# Fitting a minibinder to UPF0102 protein ADIMK_0357

Long, positively charged side chains pose an awkward problem for a binder: their tips attract acids, their stems offer nonpolar surface, and water competes for every polar contact. The site considered here, on UPF0102 protein ADIMK_0357 from Oceanospirillales, mixed many arginines with a few hydrophobic residues.

Target sequence: MDRKQSGKDAEKAAERFLNQQGLRTILRNAYCRMGEIDIVMQDQDTIVFVEVRKRKNSRYGGAAQSVDYRKQRKLIQAARYLMIRHPQWDNQPCRFDVIAFDDEPGGKPPAWFRDAFRP

Starting binder, 64 residues: MSEDFEKEFKDLVEFFKEEGDEEMAEKLENLFEEAKKKGYSYREFWKRFFDAEDEHERRKARRR

The two are predicted to dock like this:
């Protein structure tokens, strides 16, 4: 499996996991110049922008904990673009979630970080 | 303009400068000045900017 296929498998596994938690998929792989949102989902009245990650390092010392500042900025800008392009979402709160897999998306449940960062 | 709006504006200008896209950074700055003069709302400002950005990207794609 090349890296592109492995990343798409992780996104699909994250989507399935979140669907099982009651979230409904709205969009996949939403692009703009500033970045890409892996999955956009609906959780009741809330629009959820999901970033899917593979944990690089399960050893000590935590580069694995959170989305770094530059990536957060890109995700926030991409979400702003999407909100502007979907005015029907104006009345809905939004949040950013992170789904993190250890090595293999199908092995064990991912870590789910709800409301992982804010603008 | 609110402090939050100005912060969002400055963050995006910095993004384009870090990407080396001085043209889009300048377009954003010019649109912000226009927005102050004409009283654009938050949504109107960003819609106008993203429309310009989308057109810019379409032009680049057609040249390929």
């Amino acid at each position: 499996m090349d890296r592109k296929q492995s990343g798409k498998d992780a996104e699909k596994a994250a989507e399935r996991f979140l669907n099982q938690q009651g979230l409904r998929t709205i969009l996949r792989n939403a692009y703009c110049r500033m970045g890409e949102i892996d999955i956009v989902m609906q959780d009741q009245d809330t629009i959820v922008f999901v970033e899917v990650r593979k944990r690089k390092n399960s050893r000590y010392g935590g580069a694995a904990q959170s989305v770094d500042y530059r990536k957060q900025r890109k995700l926030i800008q991409a979400a702003r673009y999407l909100m502007i392009r979907h005015p029907q979402w104006d009345n809905q709160p939004c949040r950013f979630d992170v789904i993190a897999f250890d090595d293999e998306p199908g092995g064990k449940p991912p870590a789910w970080f709800r409301d992982a960062f804010r603008p | 303009m609110s402090e939050d709006f100005e912060k969002e504006f400055k963050d995006l200008v910095e993004f384009f400068k870090e990407e080396g896209d001085e043209e889009m950074a300048e377009k954003l700055e010019n649109l912000f000045e226009e927005a102050k003069k004409k009283g654009y709302s938050y949504r109107e400002f960003w819609k106008r900017f993203f429309d310009a950005e989308d057109e810019h990207e379409r032009r680049k794609a057609r040249r390929r």

All structures and binding outcomes were computed, and none was checked by experiment.

The binder faced the target mainly with helices 1 and 3. Helix 1 lay along target R73, Q77 and R80, while helix 3 crossed target Y81, I84 and R85. Both reached target loop residues R33 and M34. Each mutant was built on and compared with the template, the best design up to that point.

## D4R/D21E/D54E

Predicted engagement of the target intensified with D4R/D21E/D54E. Binder R4 made no steady contact, loop residue E21 kept the salt bridge to target R33, and E54 retained its links to target Y81 and R85. Binder D11 also gained a salt bridge to target R80. No single change could be credited, and the triple mutant became the template.

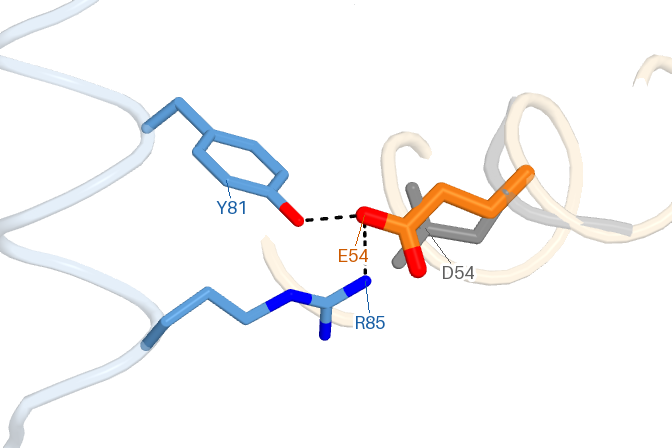
D54E beside target Y81 and R85, with the old side chain gray, the new one orange and target residues blue. Only one of the repeated predictions is pictured each time, with dashes for its possible hydrogen bonds; the text goes by what most predictions agree on, which may be fewer bonds.

## D11F

Predicted affinity following D11F turned out lower. The helix 1 phenylalanine rested against target R73, but the salt bridge to target R80 was gone, as was the one between binder E18 and target R73. Nonpolar contact apparently did not repay those losses.

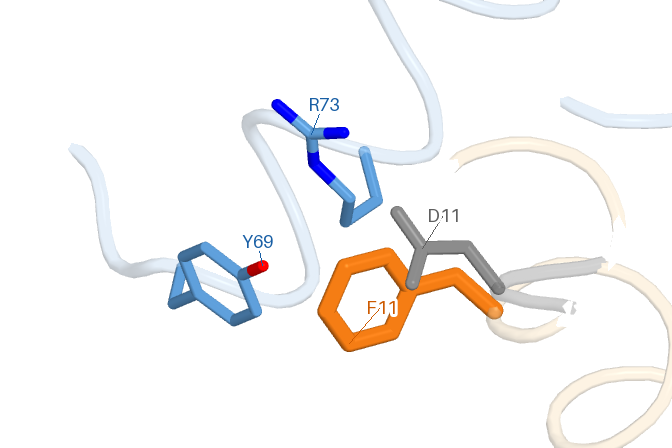
D11F with target Y69 and R73, the old binder superimposed on the new pose.

## E54L

E54L made modelled binding much weaker. On helix 3, glutamate had hydrogen-bonded to target Y81 and paired with target R85. Leucine could do neither and only grazed them, suggesting that this position needed a polar tip.

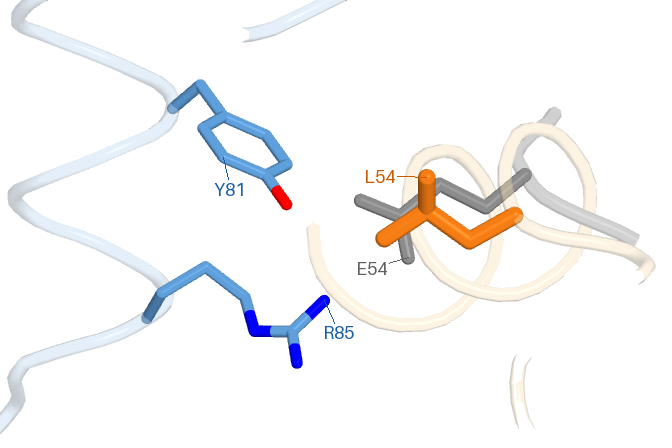
E54L near target Y81 and R85.

## E53Y

Under E53Y, computed affinity moved downward. The helix 3 tyrosine lay against target R33 and M34 but gave up glutamate's salt bridge to R33. The pairing of binder D11 with target R80 also disappeared, so the cost may not have been purely local.

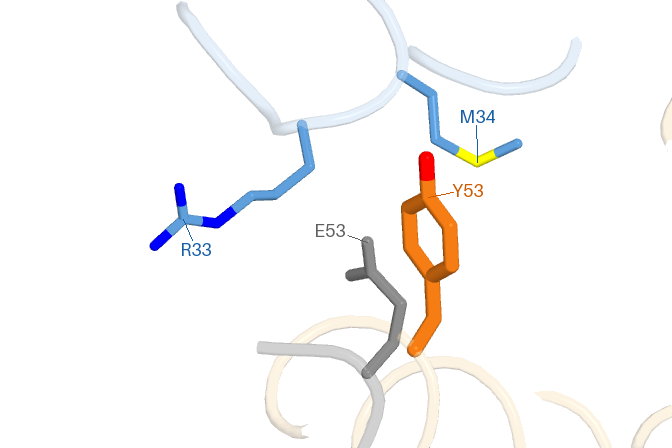
E53Y beside target R33 and M34.

## L12T/E14W/E53R

The L12T/E14W/E53R binder was a far weaker predicted hit than the template. Binder T12 added a hydrogen bond to target Q77, while W14 found no steady partner. Binder R53 touched target M34 but replaced an acid that had paired with target R33. That charge reversal was a plausible cause, though it was not tested alone.

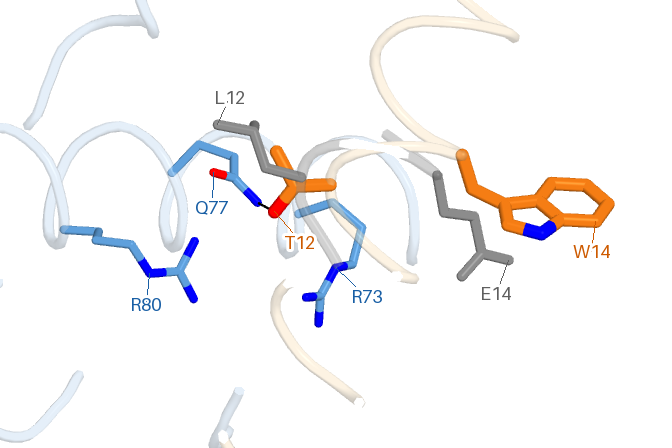
L12T and E14W with target R73, Q77 and R80.

## D11W

Modelled engagement by the D11W mutant waned. Tryptophan settled against target M34 and R73, and the binder shifted its pose. As with phenylalanine, the new surface seemed a poor exchange for the salt bridge to target R80.

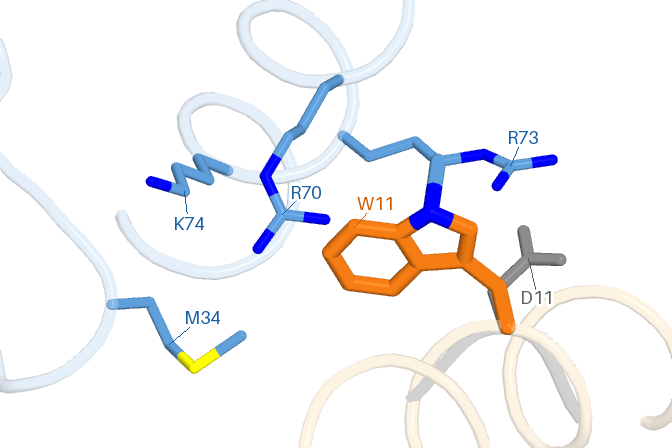
D11W with target M34, R70, R73 and K74, the old binder superimposed on the new pose.

## E8T

Affinity following E8T was predicted to be much lower, and no reliable complex emerged. Binder E8, on helix 1, had both lain against target R80 and paired with its charge. Short, neutral threonine was probably unsuited to either role.

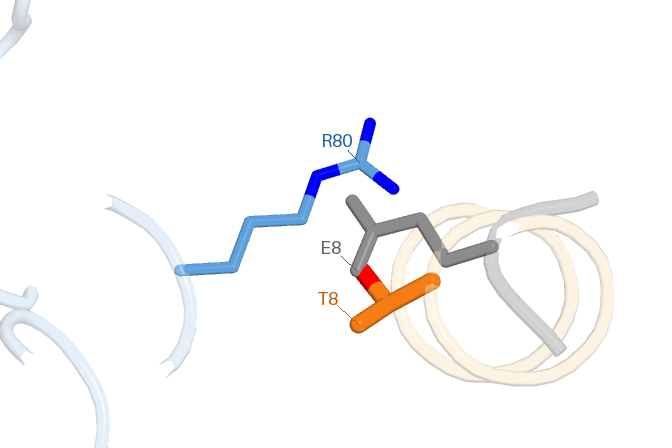
E8T near target R80.

## D11E

D11E made predicted binding much stronger. The salt bridge to target R80 remained, and no new contact explained the gain. Glutamate's extra methylene may have let the charges meet with less strain. E11 was carried into the template.

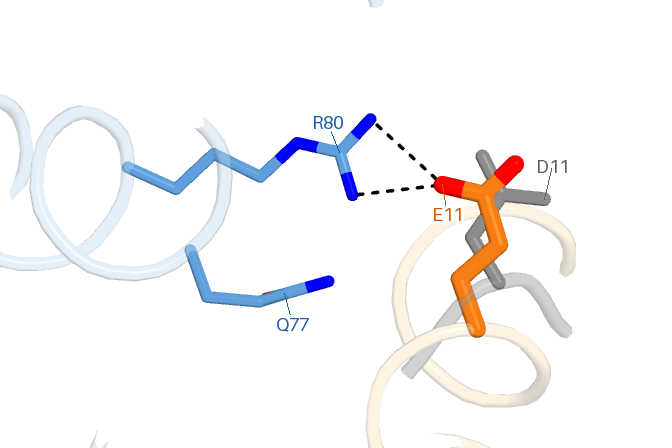
D11E beside target Q77 and R80.

## R43M

Under R43M, computed affinity fell sharply, leaving no dependable pose. From helix 3, arginine had hydrogen-bonded to the backbone of target M83 and I84, rested on target I84 and P87, and paired with target D90. Methionine could imitate its stem but lacked the charged, hydrogen-donating head that probably anchored it.

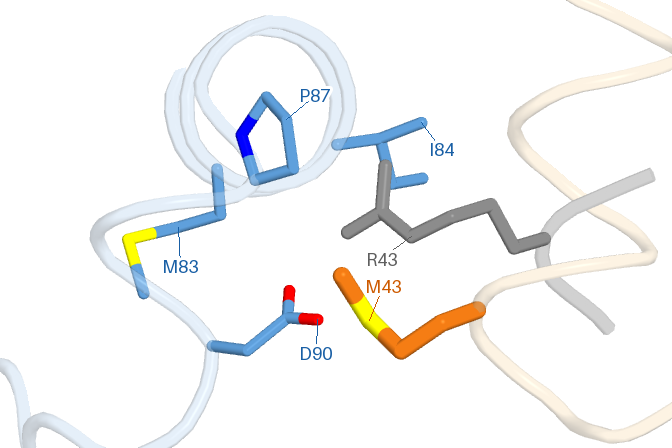
R43M with target M83, I84, P87 and D90.

## F50L

F50L gave a far weaker predicted hit, whose placement was uncertain. The helix 3 phenylalanine had spanned target M34, Y81 and I84, a nonpolar patch among the charges. Leucine was also hydrophobic, so the ring's size and flat shape likely mattered.

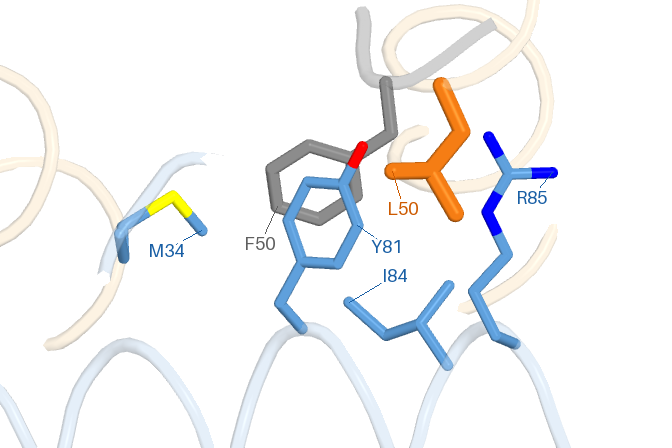
F50L among target M34, Y81, I84 and R85.

## E11Y

Predicted engagement dropped steeply with E11Y. Tyrosine leaned on target R73, and the salt bridges from binder position 11 to target R80 and from binder E18 to target R73 were lost. The pattern echoed D11F, again suggesting that position 11 needed an acid.

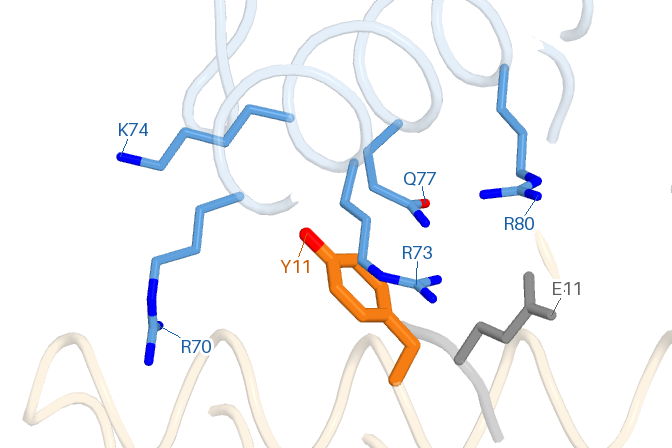
E11Y with target R70, R73, K74, Q77 and R80.

## E18K/E53Y/E57L

Computed affinity following E18K/E53Y/E57L turned out much lower, with no trustworthy pose. Binder E18 had paired with target R73, and binder E53 and E57 with target R33. Removing these acids and adding a lysine probably spoiled the charge match. Only E53Y had been tried alone, so the loss could not be apportioned.

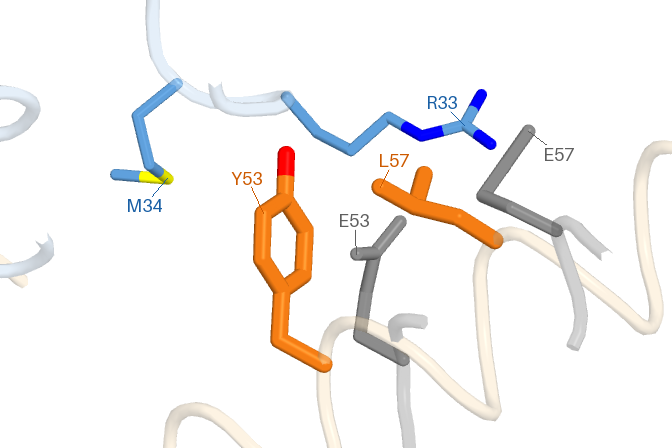
E53Y and E57L near target R33 and M34.

## W46F

W46F made modelled binding stronger. Both rings sat against target I84 from helix 3, and the only new contact, binder K47 approaching target R85, brought like charges together. The contacts thus left the gain unexplained, although the smaller ring may have fitted more comfortably. F46 joined the template.

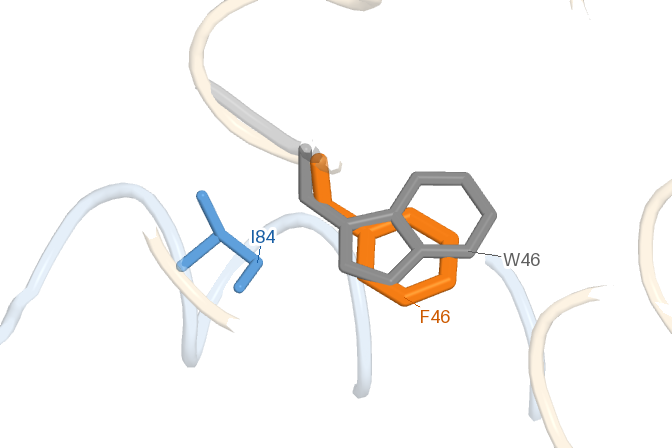
W46F against target I84.

## L12M

Under L12M, predicted affinity moved far downward. Methionine on helix 1 touched target Q77 just as leucine had, so the contacts offered no explanation. Leucine's branched, less flexible shape may have seated the helix better.

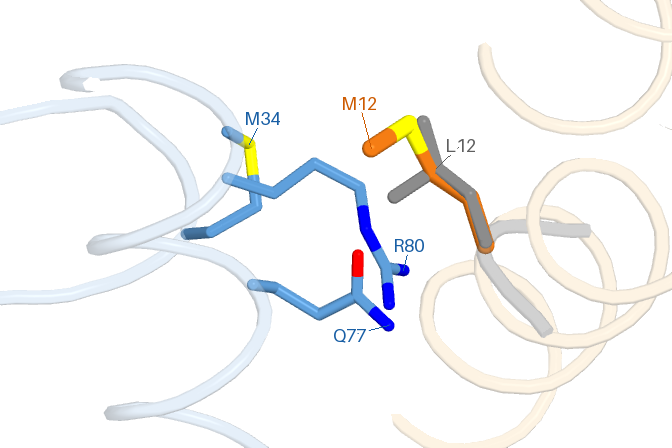
L12M with target M34, Q77 and R80.

## E8Y

The E8Y binder was predicted to be a much weaker hit than the template. Tyrosine preserved the packing against target R80 but could not form the salt bridge. Together with E8T, this pointed to a need for negative charge.

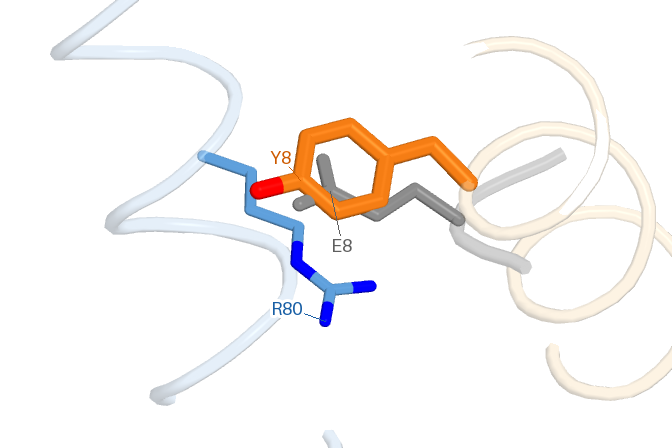
E8Y beside target R80.

## E19F

Computed engagement by the E19F mutant persisted essentially unchanged. At helix 1 position 19, a salt bridge to target R70 gave way to packing against target R70 and K74. Binder E18 picked up the pairing with R70, perhaps compensating. The template kept E19.

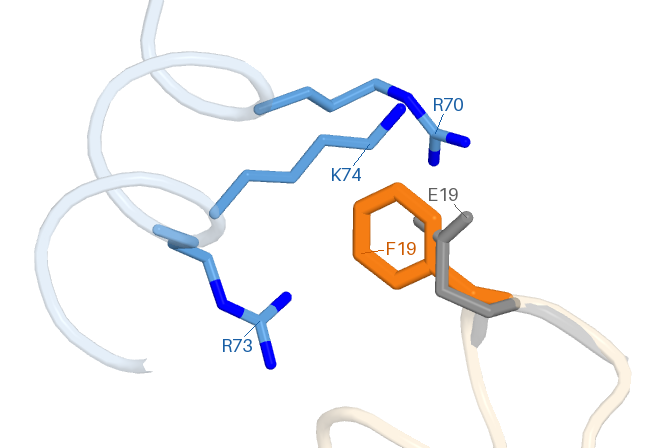
E19F with target R70, R73 and K74.

## E19D/Y42F/E57D

Predicted affinity following E19D/Y42F/E57D was much lower, and the binder could not be placed reliably. In the template, E19 paired with target R70, Y42 rested on target I84, and E57 only brushed target R33. Shortening the acids and removing a hydroxyl looked conservative, and which change mattered remained unresolved.

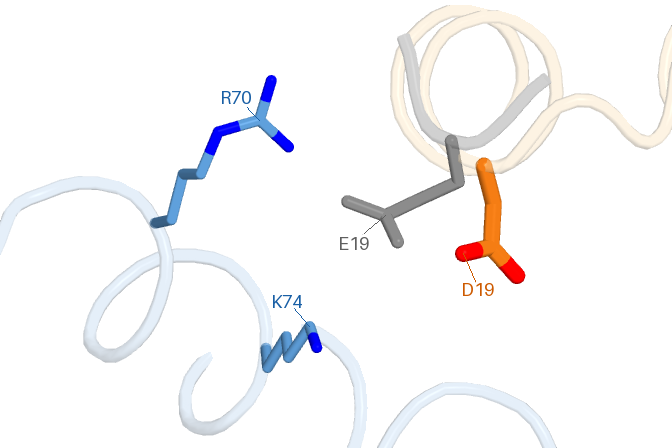
E19D with target R70 and K74, the mutant superimposed on the template's pose.

## E8L

E8L made computed binding much weaker and yielded no credible pose. Leucine offered nonpolar surface for the stem of target R80 but nothing for its charge. Like threonine and tyrosine, it apparently could not stand in for the carboxylate.

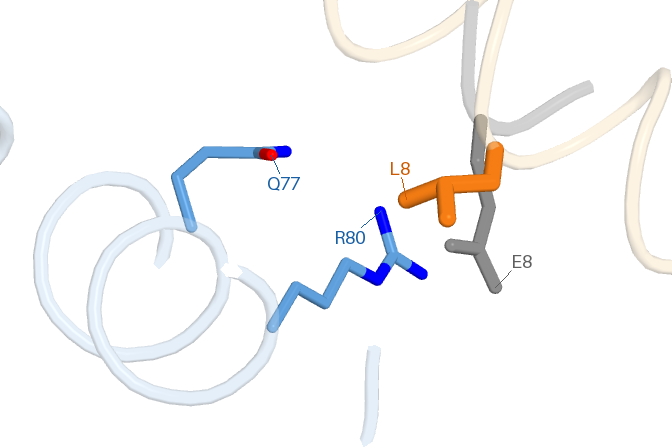
E8L near target Q77 and R80.

## F46M

Under F46M, modelled affinity declined. Methionine still reached target I84, but binder F50 lost its own contact with that residue. A compact, rigid ring at position 46 may have helped organize the neighboring packing.

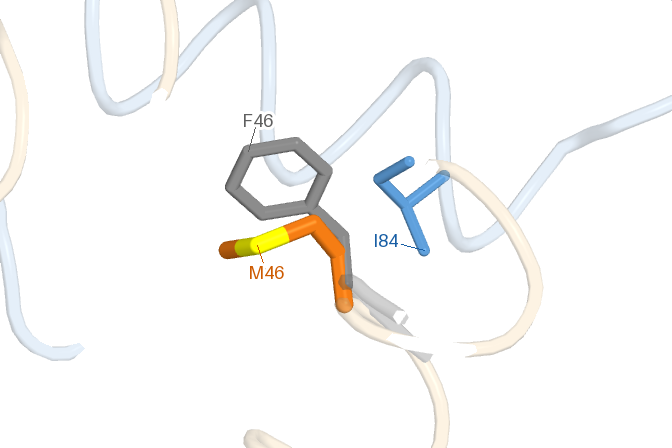
F46M against target I84.

## What the target wants from a binder

The best design carried D4R/D11E/D21E/W46F/D54E. Its interface was modelled with confidence, and its predicted binding was far stronger than that of the starting binder.

Final sequence: MSERFEKEFKELVEFFKEEGEEEMAEKLENLFEEAKKKGYSYREFFKRFFDAEEEHERRKARRR

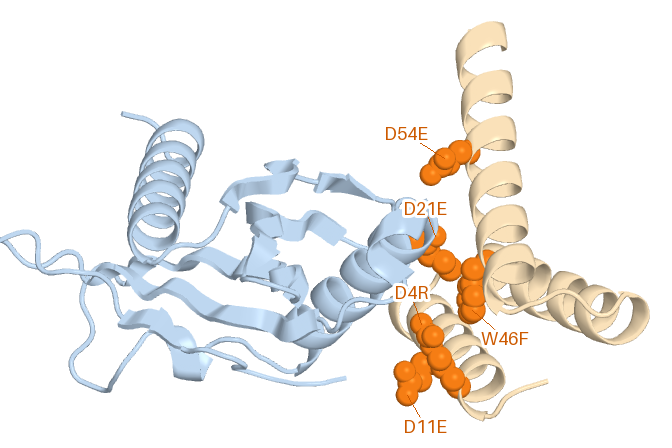
The final complex, with the target pale blue, the binder pale orange and side chains that differ from the start shown as orange spheres.

The predictions favored acids facing the target's arginines: glutamates at binder positions 8 and 11 for target R80, at 53 for target R33, and at 54 for target Y81 and R85. Binder R43 supplied the opposite charge for target D90 while also bonding to the nearby target backbone.

Between these polar anchors, the preferred nonpolar side chains had particular shapes. Binder F50 covered target M34, Y81 and I84, phenylalanine at 46 suited target I84 better than tryptophan or methionine, and leucine at 12 suited target Q77 better than methionine.

The main move to avoid was trading a salt bridge for hydrophobic bulk, which was tolerated only at binder position 19, where a neighboring acid took over the pairing. Even substitutions that kept the same contacts could shift predicted affinity greatly, so the models favored matching length and shape as well as charge.